The site considered here was a small, crowded patch in which acids, bases and oily side chains lay close together. A helix and a neighbouring loop offered T20, I21, R23 and D24. A second stretch offered E88, Y89, L90, D91 and S92, then V95, D96 and K99 on a helix. A binder had to cover the oily spots I21, L90 and V95 without leaving nearby charges unpaired or placing like charges together. The target was a protein tyrosine phosphatase from Lacihabitans, and the sequence used may be one domain of it.

Target sequence: MEKLLFVCSRNKRRSLTAETIYRDNTVYDVKSCGTNTGARVKITAGLIGWADKIIFMEKRHKELASKSFGDSLAKKQIYVLNIKDVYEYLDSKLVDKLKLKMADLNLII

The binder was a nanobody, numbered here sequentially along the chain rather than by an antibody scheme.

Starting binder sequence: EVQLVESGGGLVQAGGSLRLSCVASGITLRYSINAWYRQPPGNERDWVATIFREYTGSADSVKGRFTVSRDNAKNTLYLQMNSLEPEDTATYYCWDLNNAIWGQGTLVTVSS

Structure prediction before any mutation:
């Protein structure tokens, strides 16, 4: 199964919502993490190494991860969804936006 | 025909409780992503709570007071509303994301 890593700042809203709604997908294995100190699950070299594709909610998350893990990230397929931090966990507007953005990238059916 | 039908709205005093129901027909809610929204008088429709499988989320303004749930055998979505405040006055709508379908709404009026 292809392995997807969703990344936002705190891993409490955007990336966690993505992990939740795509959990138990038969095509993909999914995990999520955050770039900030105090994130629910902080991004690590191990998580990057596990992933086939890394999906950032914003460009700034990619830039922050690159400062610590640039060499690890250089070998990965990287995507940026451009979803702002304005939604609560499982907000149905966030769910709808995630599904639209992922479909536009042909990542999840 | 695909429908969502809300019920359980009414007039209640501040501090009171209501349970809203949303019965689905023509679709199966079991693995769908379902939500409650509300539209206060003169305002836009606001997200209240979502349920997907065993996972739930709710707006900060209702957290701890409102609980979303679903009975898959009855194909029914619920919203348990406790400690109601006048600011909770709104028409409440259920939403099924998978089919992009709204109910017609049920009015909740909370008097002070």
């Amino acid at each position: 199964m292809e392995k997807l890593l969703f990344v936002c700042s705190r891993n409490k809203r955007r990336s966690l919502t993505a992990e939740t709604i795509y959990r138990d997908n038969t095509v993909y294995d999914v995990k999520s993490c955050g770039t900030n100190t105090g994130a629910r699950v902080k991004i690590t070299a191990g998580l990057i190494g596990w992933a086939d594709k890394i999906i950032f909610m914003e460009k700034r998350h990619k830039e922050l991860a690159s400062k610590s893990f640039g060499d690890s990230l250089a070998k990965k397929q990287i995507y940026v969804l451009n979803i702002k931090d304005v939604y609560e966990y499982l907000d149905s507007k966030l769910v709808d936006k995630l599904k639209l953005k992922m479909a536009d990238l042909n990542l999840i059916i | 025909e695909v429908q969502l039908v809300e019920s359980g709205g009414g007039l209640v005093q501040a501090g009171g409780s209501l349970r809203l129901s949303c019965v689905a027909s023509g679709i199966t809610l079991r693995y769908s992503i379902n939500a409650w929204y509300r539209q206060p008088p003169g305002n836009e429709r606001d997200w209240v709570a979502t349920i997907f499988r065993e996972y739930t989320g709710s707006a900060d303004s209702v957290k701890g007071r409102f609980t979303v749930s679903r009975d898959n055998a009855k194909n029914t979505l619920y919203l348990q509303m406790n400690s109601l405040e006048p600011e909770d006055t709104a028409t409440y709508y259920c939403w099924d994301l998978n089919n992009a379908i709204w109910g017609q709404g049920t009015l909740v009026t909370v008097s002070s």

All structures and binding outcomes below were computed, not measured, and whether any of these designs really binds is unknown.

In the starting model, the binder's I33 packed on I21 of the target, and its F52 on T20 and I21. T50 hydrogen-bonded to the backbone of L90, R53 paired with D24, and W47 covered E88, L90 and D91. Y37 contacted S92, while D60 lay uncomfortably near E88, a like charge. Each candidate below was built on the parent, meaning the best design up to that point.

The first candidate carried G57A. G57, in CDR2, had no side chain and made only slight contact with the target's Y89 and L90. The G57A variant's affinity was predicted to sink far below the parent's, and the parent was kept. The model gave no trustworthy placement for A57, so its contacts could not be read. Even a methyl group may have been too much at this spot.

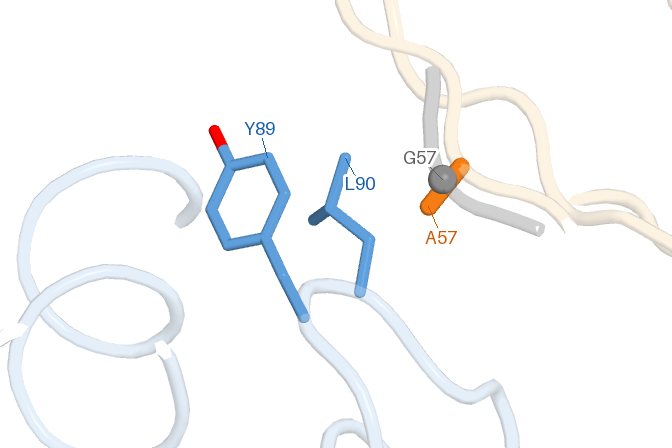
Close-up of G57A, with the old side chain in gray, the new one in orange, and target residues Y89 and L90 in blue. Throughout, dashed lines are the polar contacts of just the one model drawn; some don't hold up in repeat predictions, and the text doesn't count them.

The next candidate carried Y55L, also in CDR2. Y55 had packed on T20 and R23 of the target and hydrogen-bonded to R23. Affinity for the target following Y55L was predicted to decrease greatly relative to the parent, which stayed in place. No reliable pose emerged for L55. Leucine is oily but has neither a ring nor a hydroxyl, so it probably made a poorer partner for the polar, charged R23.

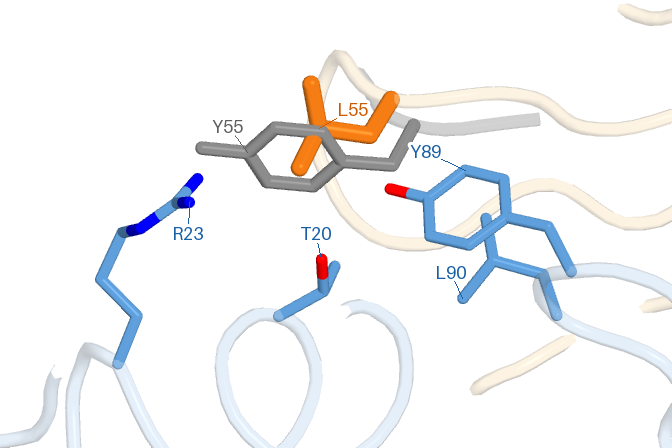
Close-up of Y55L near target residues T20, R23, Y89 and L90.

Four changes then came together: A35N+R53N+G57V+L97Y. In the parent, A35 lightly met S92, R53 formed a salt bridge with D24, G57 grazed Y89 and L90, and L97 in CDR3 packed on V95 and K99. The interaction made by this variant was predicted to lose much of its strength against the parent, which was retained. None of the four new residues could be placed with confidence. R53N removed the positive charge that had paired with D24, a likely cost, but the blame cannot be divided among the four.

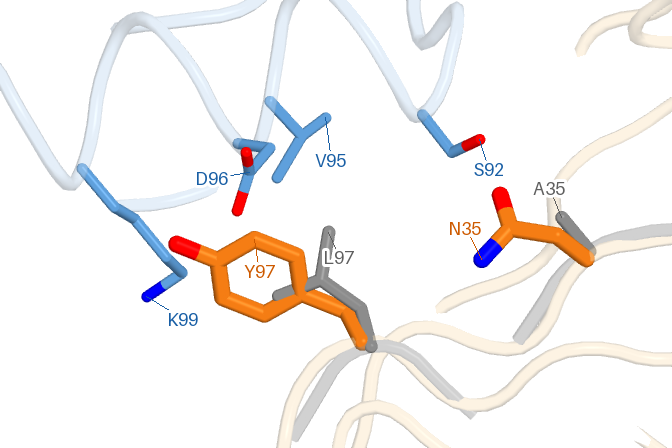
Close-up of L97Y and A35N, laid onto the earlier design's pose, with target residues S92, V95, D96 and K99.

The following candidate carried A35S alone. A35, in CDR1, had made slight contact with the target's S92. Carrying A35S, the complex appeared more stable than the parent in the model, a plain gain, and A35S became part of the new parent. S35 still met S92 only lightly, but the binder's W47 now packed on S92 as well. A small polar side chain may have suited the polar serine opposite, although the direct contact had hardly altered.

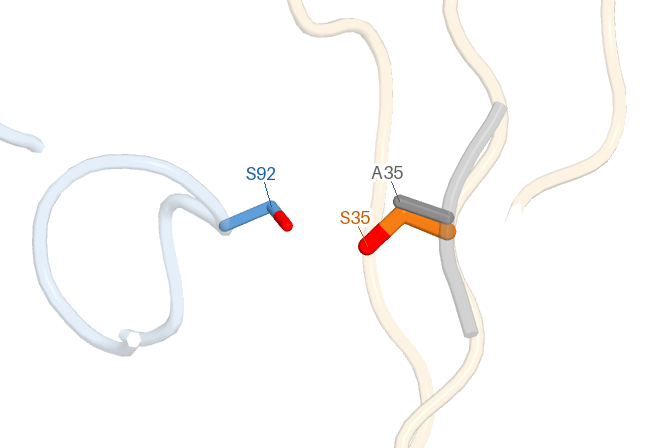
Close-up of A35S beside target residue S92.

T50W was tried next. T50, in CDR2, packed on the target's L90 and hydrogen-bonded to its backbone. Given T50W, the binder was predicted to bind the target much worse, and the parent was unchanged. W50 had no dependable pose. Tryptophan is far bulkier than threonine, and it may simply not have fitted where the smaller residue had sat against L90.

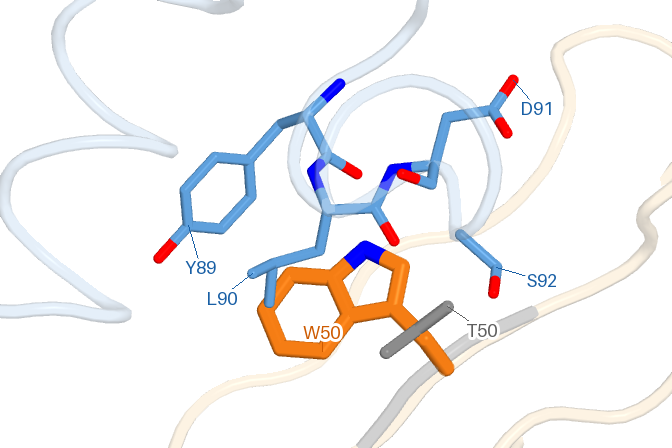
Close-up of T50W, laid onto the earlier design's pose, with target residues Y89, L90, D91 and S92.

The next change, F52L, was also in CDR2, where F52 had packed on T20 and I21 of the target. The F52L variant's affinity was predicted to sink well below that of the parent, which was carried on. The position of L52 could not be trusted. Leucine is itself oily, so a loss of hydrophobic character does not readily account for the fall, and the contacts offer no clearer explanation.

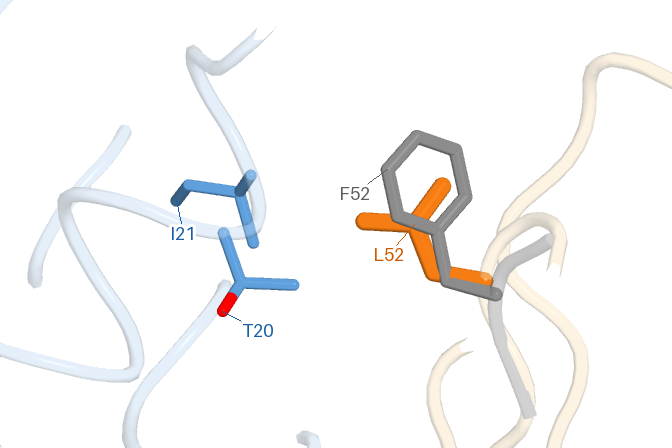
Close-up of F52L near target residues T20 and I21.

Another group followed: S35D+T50F+S58R+A59P. S35 lightly touched S92, T50 held the backbone of L90, S58 skimmed E88 and Y89, and A59 had no steady contact with the target. Affinity following these four changes was predicted to fall far short of the parent's, so none was adopted. No new contact could be assigned with confidence. Phenylalanine cannot make the side-chain hydrogen bond that T50 had made, which may have contributed, but the group does not show which change did the harm.

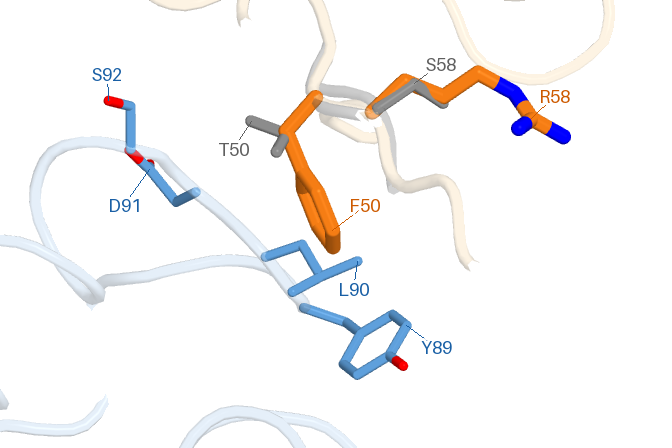
Close-up of T50F and S58R, laid onto the earlier design's pose, with target residues Y89, L90, D91 and S92.

G57L returned to the glycine that lay lightly against Y89 and L90. The interaction made by the G57L variant was predicted to be much weaker than the parent's, and glycine was kept. L57 could not be located reliably. As with G57A, the likeliest reading is that this position had little room for a side chain, oily or not.

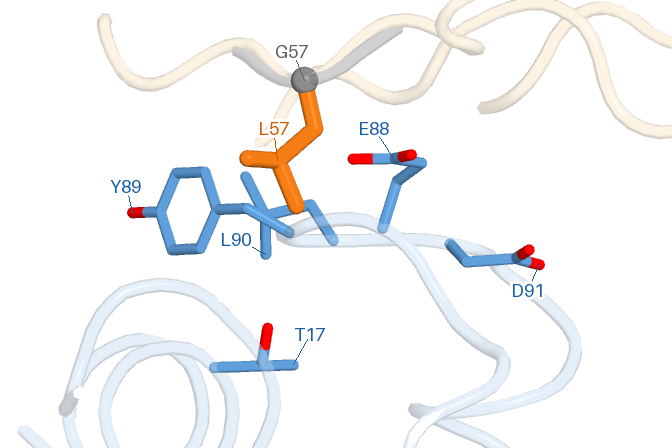
Close-up of G57L, laid onto the earlier design's pose, with target residues T17, E88, Y89, L90 and D91.

The candidate after that carried T56D, one position earlier in the same loop. T56 had also made only slight contact with Y89 and L90. Carrying T56D, the complex appeared far less stable than the parent in the model, and the change was dropped. Here the pose was readable: D56 met the same two residues just as lightly, and the binder's R53 no longer lay close to the like-charged R23. Those contacts do not explain so large a fall. An added negative charge near the acidic E88 is one possible cause.

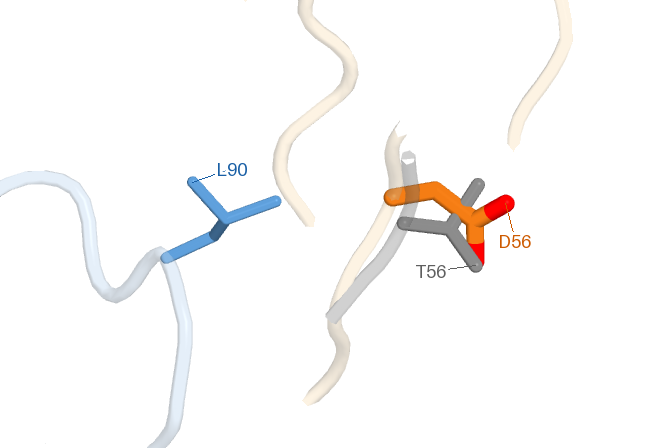
Close-up of T56D near target residue L90.

L97S came next, in CDR3, where L97 had packed on V95 and K99 of the target. Given L97S, the binder was predicted to bind the target better, a plain improvement, and the change was carried forward. S97 hydrogen-bonded to D96 and K99, S35 now hydrogen-bonded to S92, and R53 was no longer crowded by R23. A small polar residue probably suited this charged part of the helix better than an oily one.

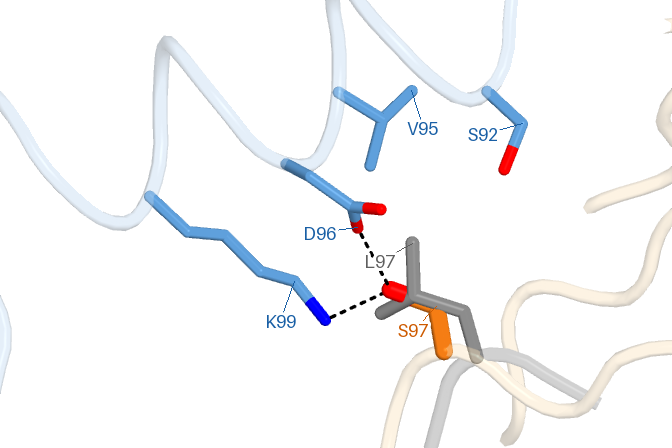
Close-up of L97S near target residues S92, V95, D96 and K99.

The next candidate combined I33L+T50E+F52L+Y55F. In the parent, I33 now packed on both I21 and V95, T50 held L90, F52 covered T20 and I21, and Y55 packed on T20 and R23 with a hydrogen bond to R23. The variant's affinity was predicted to sink far below the parent's, and none of the four was kept. Their poses were too uncertain to interpret. T50E would have brought a negative charge towards a stretch holding E88 and D91, a plausible penalty, though its share cannot be separated.

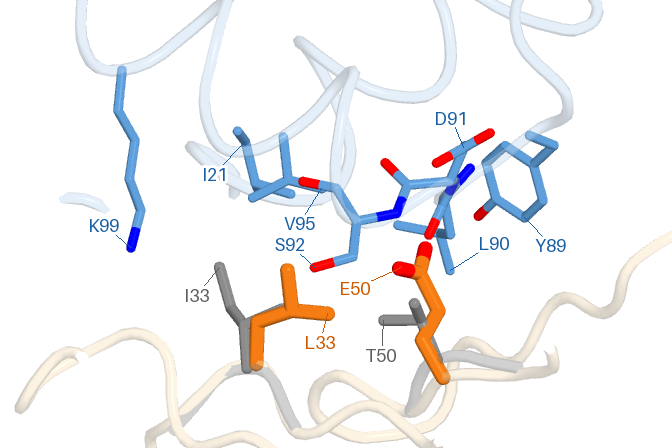
Close-up of I33L and T50E, laid onto the earlier design's pose, with target residues I21, Y89, L90, D91, S92, V95 and K99.

T50W was then tried again, this time in the parent carrying A35S and L97S. T50 still packed on L90 and hydrogen-bonded to its backbone. Affinity following T50W was predicted to decrease greatly against this parent, so threonine remained. W50 again lacked a dependable position. Its bulk remains the simplest explanation, and the altered surroundings had not made it acceptable.

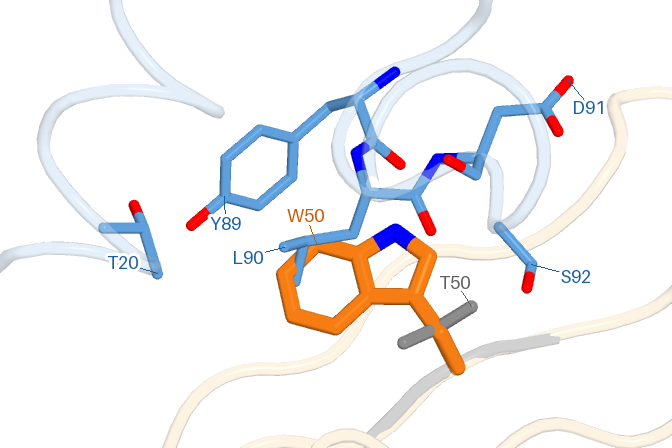
Close-up of T50W in the later parent, laid onto the earlier design's pose, with target residues T20, Y89, L90, D91 and S92.

A further set joined I33V+F52V+G57A+S97I. I33 packed on I21 and V95, F52 on T20 and I21, G57 lay lightly by Y89 and L90, and S97 hydrogen-bonded to D96 and K99. The interaction made by this variant was predicted to lose a great deal of strength against the parent, which stood. No confident contacts remained to be read. S97I replaced a hydrogen-bonding side chain with one that cannot hydrogen-bond, and G57A had already done badly alone, but the four effects remain entangled.

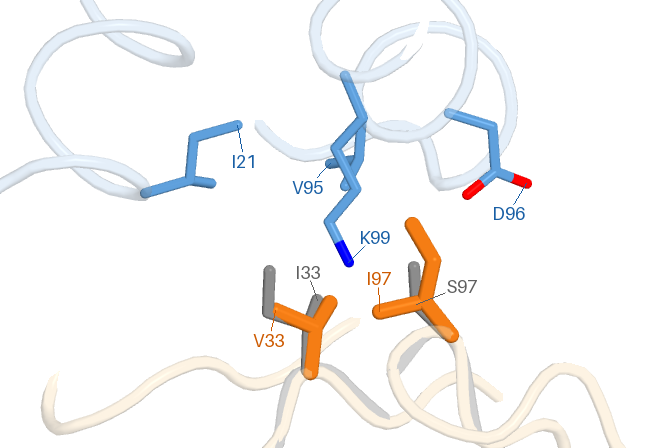
Close-up of S97I and I33V, laid onto the earlier design's pose, with target residues I21, V95, D96 and K99.

S58Y followed as a single change. S58, in CDR2, had made faint contact with E88 and Y89 of the target. Carrying S58Y, the complex appeared about as stable as the parent in the model, and the parent was left as it was. Y58 met the same residues just as faintly, so its larger aromatic side chain apparently found little extra to hold.

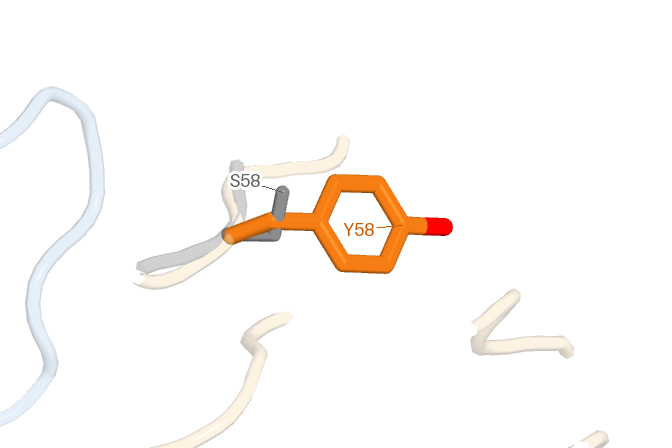
Close-up of S58Y, with no target residue close enough to be drawn.

The next candidate carried Y31N+N34T+F52V+S58Y. Y31 and N34, in CDR1, had no steady target contact, F52 packed on T20 and I21, and S58 only brushed E88 and Y89. Given these four changes, the binder was predicted to bind the target better, again by a plain margin, and all four entered the new parent. V52 now packed on L90, R53 hydrogen-bonded to the backbone of T20, and W95 hydrogen-bonded to D96, though R53 again lay near R23. The added polar contacts may have helped, but the gain belongs to the group: S58Y had been neutral alone, and the others were not isolated.

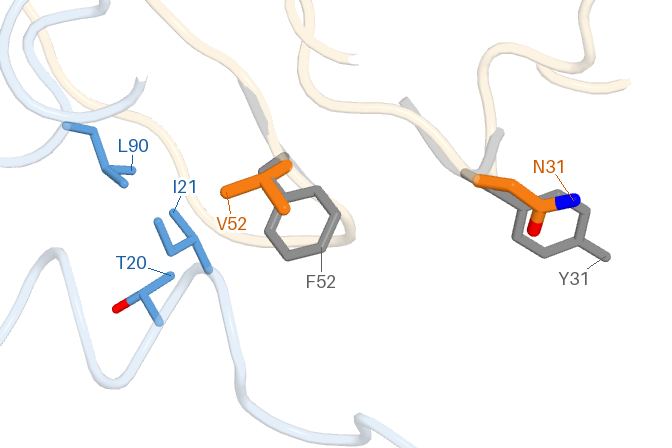
Close-up of F52V and Y31N near target residues T20, I21 and L90.

The last candidate carried S35A, reversing the earlier A35S in the new setting. S35 had been hydrogen-bonding to S92. The S35A variant's affinity was predicted to stay level with the parent's, and S35 was kept. A35 touched S92 only lightly, so the hydrogen bond had gone without a clear cost. Its worth was probably small in this background.

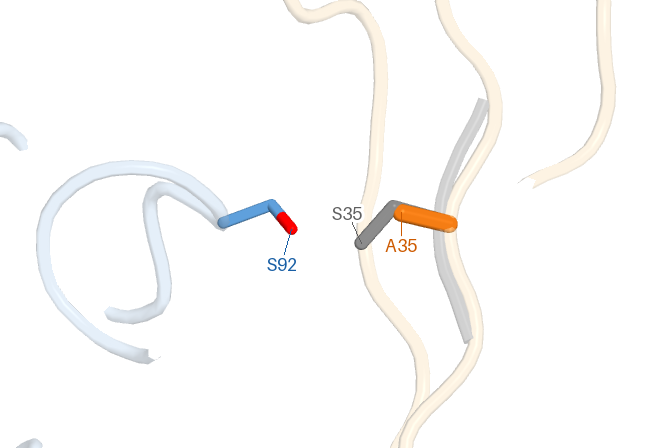
Close-up of S35A beside target residue S92.

The overall best was therefore the parent carrying A35S, L97S, Y31N, N34T, F52V and S58Y, predicted to bind far better than the starting design.

Final binder sequence: EVQLVESGGGLVQAGGSLRLSCVASGITLRNSITSWYRQPPGNERDWVATIVREYTGYADSVKGRFTVSRDNAKNTLYLQMNSLEPEDTATYYCWDSNNAIWGQGTLVTVSS

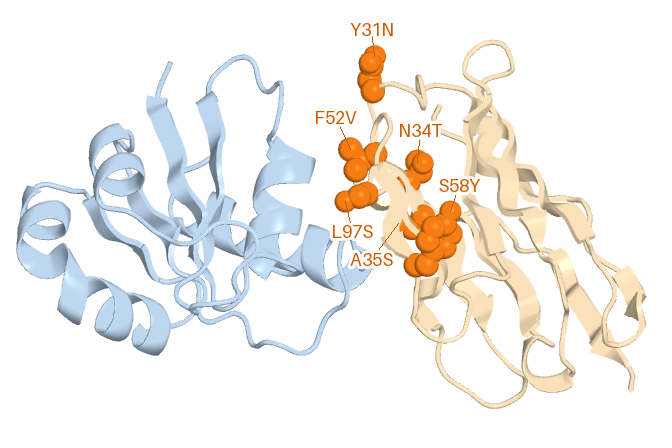
The whole final complex, with the target in pale blue, the binder in pale orange, and side chains that differ from the start as orange spheres.

Taken together, the predictions favor a binder that meets this target with modest, well-matched side chains. Near L90, they favor threonine at position 50, small enough to pack there and able to hydrogen-bond to the backbone; tryptophan fared badly twice, and phenylalanine and glutamate failed within groups. Position 57 is best left as glycine, since both alanine and leucine were costly alone. Position 56 should not carry aspartate. By D96 and K99, a small polar serine at position 97 is preferred to leucine.

An oily I33 against I21 and V95, and a broad W47 over L90 and its neighbours, belong to the final interface, as do R53 paired with D24 and K63 paired with E88. Tyrosine at position 55 is favored over leucine beside T20 and R23. Other lessons are less firm. Position 52 tolerated valine in one group but not in another, and leucine failed there alone. Serine at position 35 helped early, yet alanine later did equally well. Above all, the predictions advise against bulk where the fit is tight, and against giving up polar partners beside the target's charges.